# Swaps in a nanobody against putative septation protein SpoVG

The target was the putative septation protein SpoVG from Oscillospiraceae.

Target sequence: MATKKANNASQSKIPVSAKIDRMIERENATVKAYASVNIGGAFVIKDIAVVDGQKGMFARMPFRSYKTGSGETKYSDIAFALTDEARQSLNDAVLGAYREAMEESEDELPDEYESPAQKM

Starting nanobody, numbered sequentially along the chain: EVQLVESGGGLVQAGGSLRLSCAASGRTFHIVSVGWFRQAPGKERTFVARIKLYSGRTYYADSVKGRFTISRDNAKNTVYLQMNSLKPEDTAIYYCAALVARSVRRFSSYWGQGTQVTVSS

Here is the predicted structure of the unmutated complex.
């Protein structure tokens, strides 16, 4: 039996779904795609980047840059997760959407398997 | 870069079973699908089975449907080919191959060294 506090989903999963809005076609680009997430059926965050970073793939929240009085550039996320669970859920949804899109792209280009010797 | 290592080949009598493994290492996130191919002596390499690593969707050559099952364990970066009801015509070198996305429209393939499967009558 759920408690009244569970209505705010502090320990429950908030439904997060993602879709890929745009793929970056340039090879070796660090940003591979841009995505949107739907949070709880109530809010959408756009311009989430799929980033191929040195420590692995991750979803990067949209941000804004600005200059300080000293001229230093700083960054501020426009939206962000407040808990590690929420961040992981968002990351998993975005990366899953990316993988699904790549599988669909492979389906449109059948028989891509070739011997390495033939490709040399 | 992706490396693939096959294992599990060997000699088996007709009607028997073998399970092949294909372990992937390196930059495995971008692997979209893994397939098994086979090449009998003097013949061209032919498709056996393929699996999409994220969705788990599978594809089989008609000659192996109902006898072979491809599966994956993404946590171990390993794809399996369970081969049942083996026939002498299944004798071949079996290769796994990974299709790796370089971009939305460009893919590269990486191949293992192959493992021999011999089915005696």
């Amino acid at each position: 039996m759920a408690t009244k506090k569970a209505n705010n989903a502090s320990q429950s999963k908030i439904p997060v779904s993602a879709k890929i809005d745009r793929m970056i076609e340039r090879e070796n680009a660090t940003v591979k795609a841009y995505a949107s997430v739907n949070i709880g059926g109530a809010f959408v965050i756009k311009d989430i980047a799929v980033v191929d970073g040195q420590k692995g793939m991750f979803a990067r929240m949209p941000f804004r840059s600005y200059k300080t009085g000293s001229g230093e550039t700083k960054y501020s996320d426009i939206a962000f997760a407040l808990t590690d669970e929420a961040r992981q859920s968002l990351n998993d949804a975005v990366l899953g959407a990316y993988r699904e899109a790549m599988e669909e792209s492979e389906d449109e280009l059948p028989d891509e398997y070739e011997s390495p010797a033939q490709k040399m | 870069e992706v490396q693939l290592v096959e294992s599990g080949g060997g000699l088996v009598q007709a009607g028997g079973s073998l399970r092949l493994s294909c372990a992937a290492s390196g930059r495995t996130f971008h692997i979209v699908s893994v397939g098994w191919f086979r090449q009998a002596p003097g013949k061209e390499r032919t498709f056996v089975a393929r699996i999409k690593l994220y969705s788990g969707r599978t594809y089989y050559a008609d000659s192996v449907k109902g006898r072979f099952t491809i599966s994956r364990d993404n946590a171990k970066n390993t794809v399996y080919l369970q081969m049942n009801s083996l026939k002498p015509e299944d004798t071949a070198i079996y290769y796994c191959a990974a299709l790796v996305a370089r971009s939305v429209r460009r893919f590269s393939s990486y191949w293992g060294q192959g493992t021999q499967v011999t089915v005696s009558s």

All structures and binding effects here were predicted from computer models, not measured.

## K52N and Y54F

In the binder's CDR2, K52 formed salt bridges with target E106 and D107, while Y54 lay against G96, R99 and E100 on the same helix. With both swaps in place, predicted binding fell sharply. The mutant had no reliable pose. Losing a positive charge beside two acids was a plausible cause, though the swaps were not separated here.

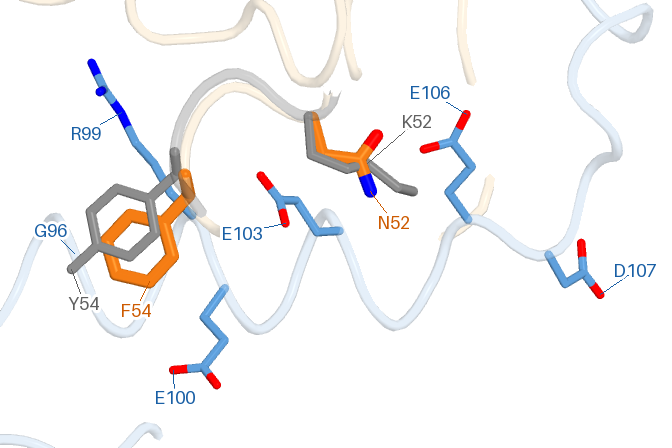
K52N and Y54F (old side chains gray, new ones orange) are shown with target R99, E100, E103, E106 and D107 (blue). Only one of the repeated predictions is pictured each time, with dashes for its possible hydrogen bonds; the description keeps to bonds found in a majority of the models.

## S33F

S33 in CDR1 hydrogen-bonded to target E106. This mutant's predicted binding was weaker than the baseline's. The phenylalanine reached target E108 and L109, but the hydrogen bond disappeared, as did the contacts of binder V32 and K52 with E106. The ring probably crowded a site suited to a small polar residue.

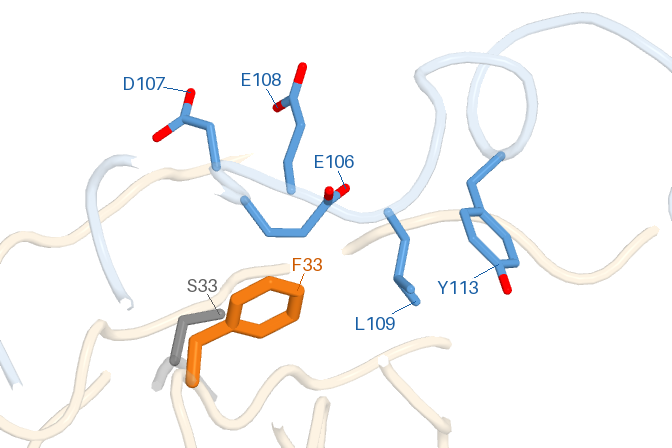
S33F is shown with target E106, E108 and L109.

## Y54K and F107Y

Y54 rested on the target helix, and F107 in CDR3 packed against target S105, E106 and L109. The models suggested that these swaps made the binder far less potent. No dependable pose emerged. Lysine near target R99 or a hydroxyl near L109 could have been unfavorable.

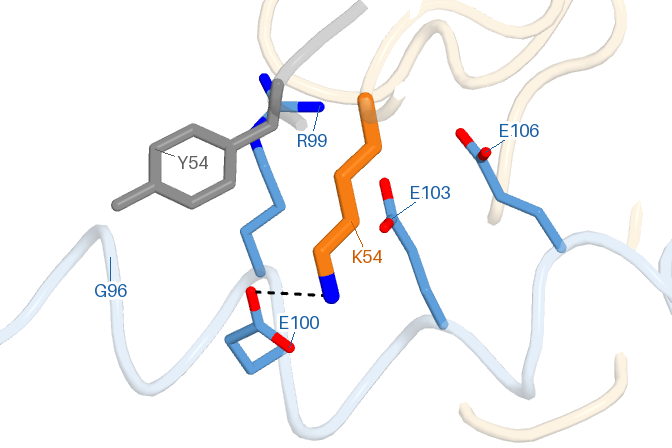
Y54K is shown with target G96, R99, E100 and E103.

## H30F and V104P

H30 in CDR1 hydrogen-bonded to target D52 and touched M57. V104 in CDR3 contacted target M23 and E25, with a backbone hydrogen bond to S105. There was reason to expect stronger binding from this pair, and it became the baseline.

F30 packed against target K32, D52, M57 and Y98, and P104 against M23, I24 and E25. Broader nonpolar packing or a stiffer loop may have outweighed the lost hydrogen bonds, but neither swap could be credited alone.

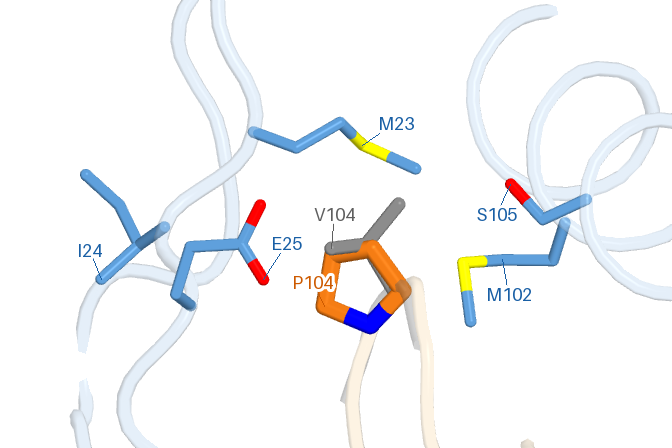
V104P is shown with target M23, I24, E25 and S105.

## F30K and P104N

These swaps put polar residues at the two newly packed positions. Predicted binding went down. K30 formed a salt bridge with target D52, but binder R27 lost its own, and F29 lost contact with target Y98 and R99. N104 made several hydrogen bonds, which apparently did not make up for the lost packing.

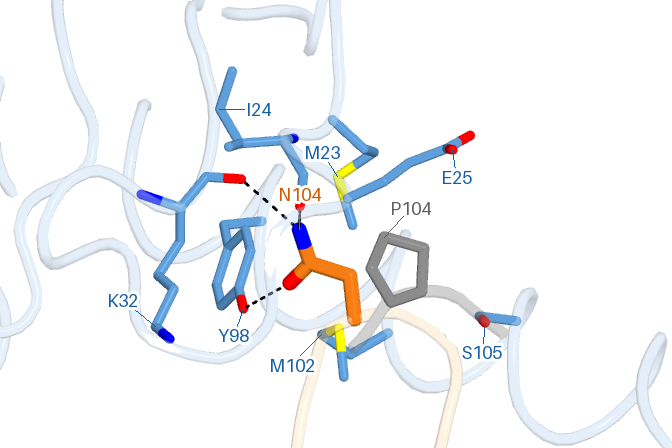
P104N is shown with target M23, I24, K32, Y98 and S105.

## L99F and R106Q

In CDR3, L99 packed against target E106, E112 and Y113, and R106 formed a salt bridge with E27. Introducing the swaps raised predicted affinity, and both joined the baseline. Yet the new residues only grazed the target, and binder S33 and F37 lost contact with Y113. The contacts did not explain the gain.

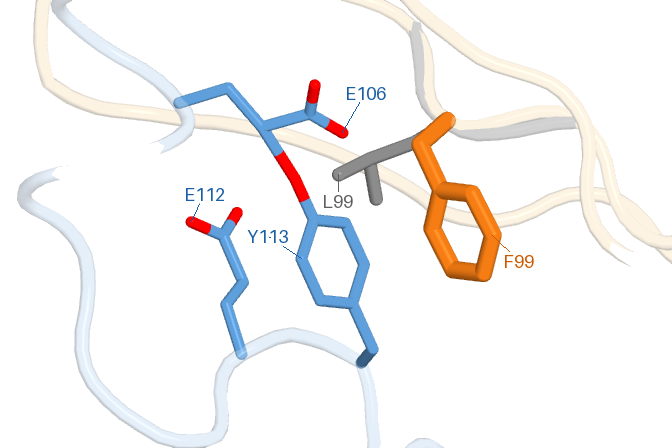
L99F is shown with target E106, E112 and Y113.

## R102A and F107K

R102 in CDR3 paired with target E27, and F107 covered E106 and L109. With these swaps, modelled binding dropped steeply. A102 made only a backbone hydrogen bond to target K32, and K107 hardly engaged the nearby acids. The lost salt bridge, the lost aromatic packing or both were probably responsible.

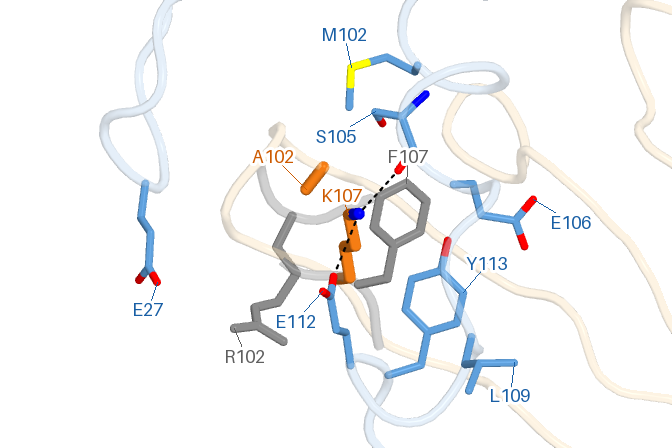
R102A and F107K are shown with target E27, E106, L109 and E112.

## Y54I and F99Y

Y54 spanned target G96, R99 and E100, while F99 brushed E106 and Y113. Computed binding was weaker than the baseline's. I54 kept the backbone hydrogen bond to target E103 but no longer reached G96, and Y99 packed on E106. A ring may have covered the glycine better, although F99Y could equally have caused the loss.

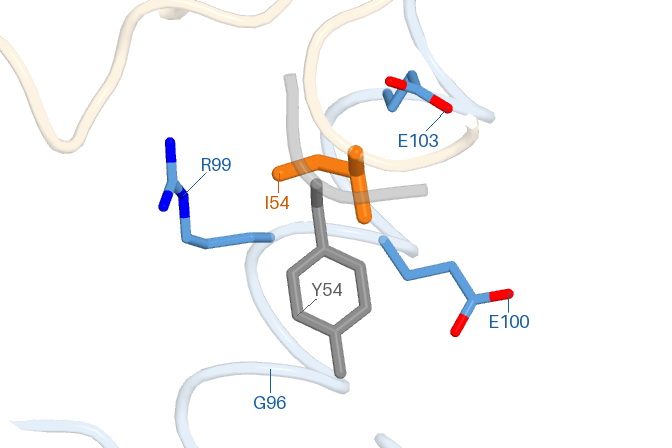
Y54I is shown with target G96, R99, E100 and E103.

## K52N

K52, which bridged target E106 and D107, was now swapped alone. The mutant was predicted to be far less potent and again lacked a reliable pose. This swap was therefore enough to cause such a loss, probably because a short, neutral amide could not replace lysine between two carboxylates.

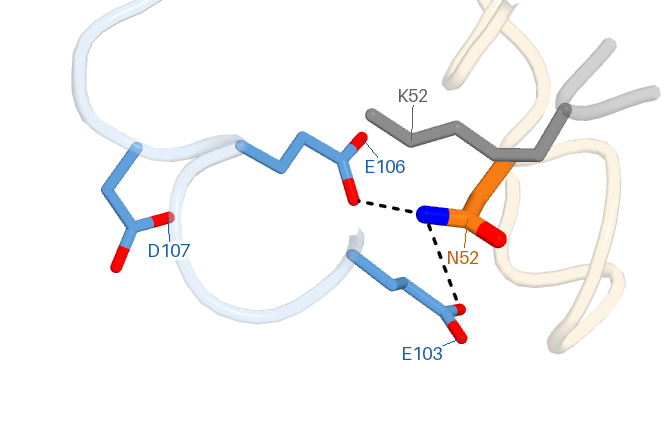
K52N is shown with target E103, E106 and D107.

## R105S

R105 in CDR3 made only glancing contact with target E25 and L109. Binding was expected to be neither stronger nor weaker. The pose shifted, and serines 103 and 105 of the binder hydrogen-bonded to target E25, perhaps making up for the arginine. The swap was not kept.

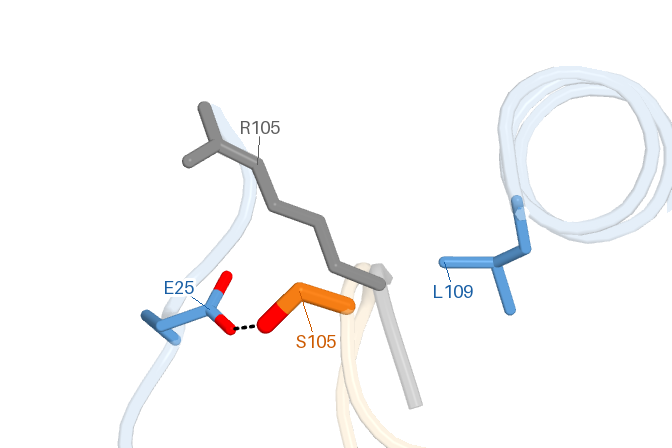
R105S is shown with target E25 and L109.

## F29L and R50K

F29 in CDR1 packed against target M57, Y98 and R99, and R50 in CDR2 paired with E106. Predicted binding stayed put, as did the baseline. L29 merely skimmed target G56, whereas K50 kept the E106 salt bridge and added one to E114. A loss and a gain may have cancelled.

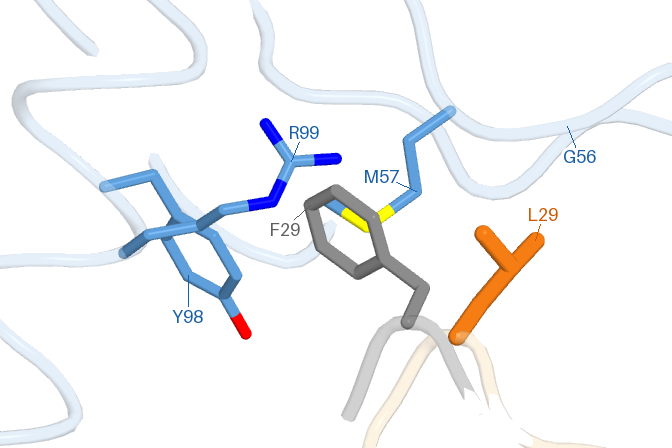
F29L is shown with target G56, M57, Y98 and R99.

## S109D

S109 in CDR3 had no persistent target contact. Introducing aspartate left predicted affinity about the same, and it was not adopted. Binder R57 gained a salt bridge with target D107, but D109 itself stayed unengaged, which probably explained why its charge was tolerated.

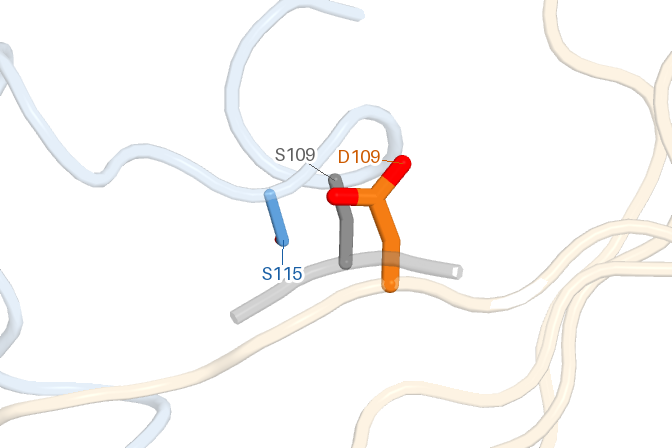
S109D is shown with target S115.

## R50W and F99Y

R50 held a salt bridge to target E106, which F99 touched lightly. With both swaps, predicted binding fell. The pose shifted, W50 made little contact, and Y99 packed on target E106 and P116. Binder K52 also lost its bridge to E106. Weaker charge pairing was a likely cause, though F99Y had now appeared in two weaker mutants.

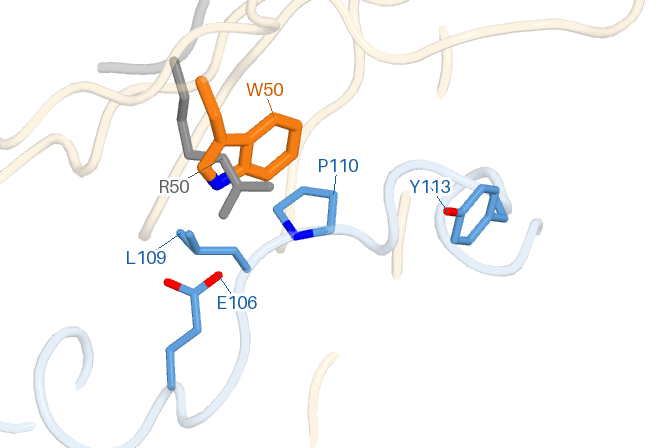
R50W is shown with target E106, L109, P110 and Y113.

## Y54W and S103T

Y54 lay on the target helix, and S103 in CDR3 grazed target E25, E27 and M102. Modelled binding was on par with the baseline, which was retained. W54 preserved the tyrosine's contacts and hydrogen-bonded to the G96 backbone, while T103 packed on E25 and E27. Position 54 seemed to accept a larger ring.

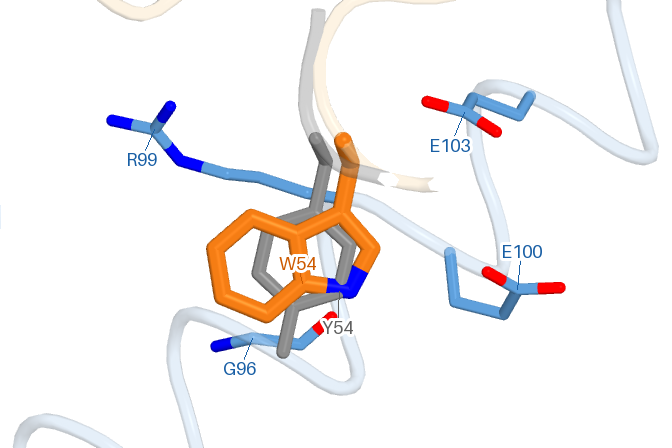
Y54W is shown with target G96, R99, E100 and E103.

## S103V

S103, loosely placed beside the target's E25–E27 loop, was swapped alone. The models suggested a more potent binder, and this became the baseline. V103 packed against target E25, R26 and E27. Binder R102 traded its E27 salt bridge for a backbone hydrogen bond to target K32. The compact nonpolar side chain probably fitted the carbon-rich parts of these charged residues.

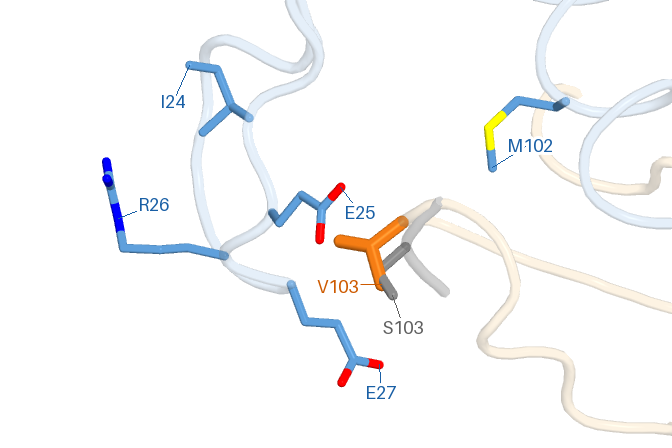
S103V is shown with target E25, R26 and E27.

## F107I and S108P

F107 packed against target E106, L109 and Y113, while its neighbor S108 had no lasting contact. Much weaker binding was expected of this mutant. No trustworthy pose was found. Removing the ring may have cost packing, or proline may have distorted CDR3.

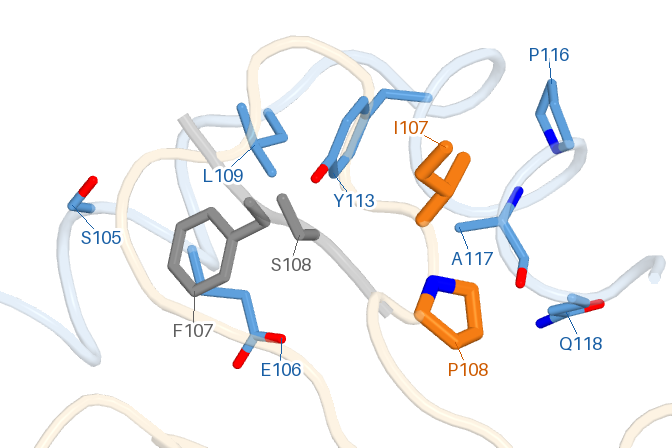
F107I and S108P, laid onto the earlier design's pose, are shown with target E106, L109, Y113 and P116.

## Y54E and V103Y

Y54 covered target G96, R99 and E100, and V103 sat against E25, R26 and E27. Predicted binding went down. E54 gained a salt bridge with R99, but Y103 missed R26, and binder R102 lost contact with target E27 and K32. Tyrosine may have been too bulky for this loop, or glutamate unwelcome near target E100 and E103.

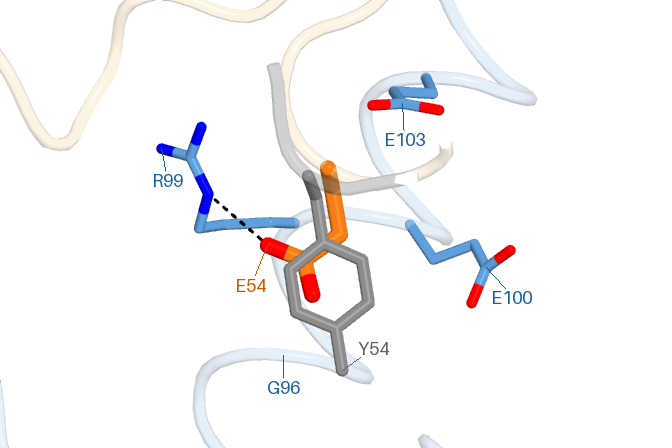
Y54E is shown with target G96, R99, E100 and E103.

## L53Y and S109F

L53 in CDR2 lightly touched target R99 and E103, and S109 had no steady partner. Introducing the two rings lowered predicted affinity. Y53 remained peripheral and F109 reached target P116, while binder F30, R105 and F107 each lost a contact. Added bulk at the edges may have disturbed the existing fit.

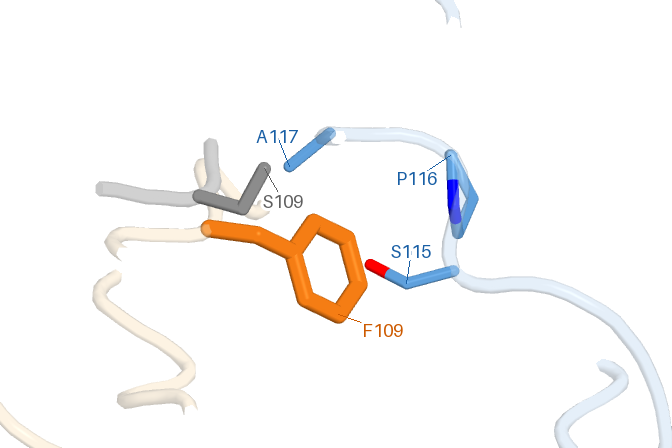
S109F is shown with target S115, P116 and A117.

## The final design

The best design carried H30F, L99F, S103V, V104P and R106Q. It had a confidently modelled interface and was predicted to bind far better than the starting nanobody.

Final sequence: EVQLVESGGGLVQAGGSLRLSCAASGRTFFIVSVGWFRQAPGKERTFVARIKLYSGRTYYADSVKGRFTISRDNAKNTVYLQMNSLKPEDTAIYYCAAFVARVPRQFSSYWGQGTQVTVSS

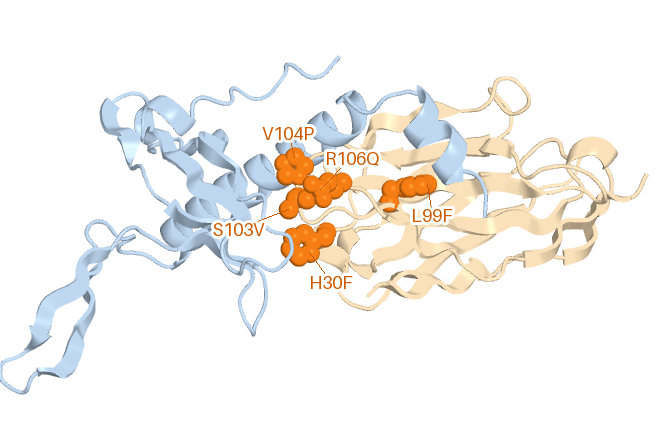
The final complex is shown with the target pale blue, the binder pale orange and the changed side chains as orange spheres.

## What the predictions favor

The predictions favored positive and small polar residues facing the target's acidic helix. Binder K52, paired with target E106 and D107, had the clearest support. Position 50 accepted arginine or lysine, and serine suited position 33.

Elsewhere they favored packing: F30 against target M57, V103 against the E25–E27 loop, P104 near M23, tyrosine or tryptophan at 54 over G96, and F107 against L109 and Y113. Of these, only V103 was isolated by a single swap. F99 and Q106 helped as a pair for unclear reasons, while positions 105 and 109 tolerated small polar or acidic replacements, respectively.

The changes to avoid were neutralizing K52 and putting bulk at 33 or, less certainly, at 50. Every mutant that replaced F107 was predicted to bind far worse, though each carried a second swap. New salt bridges and hydrogen bonds did not reliably improve predicted binding when they came at the expense of packing.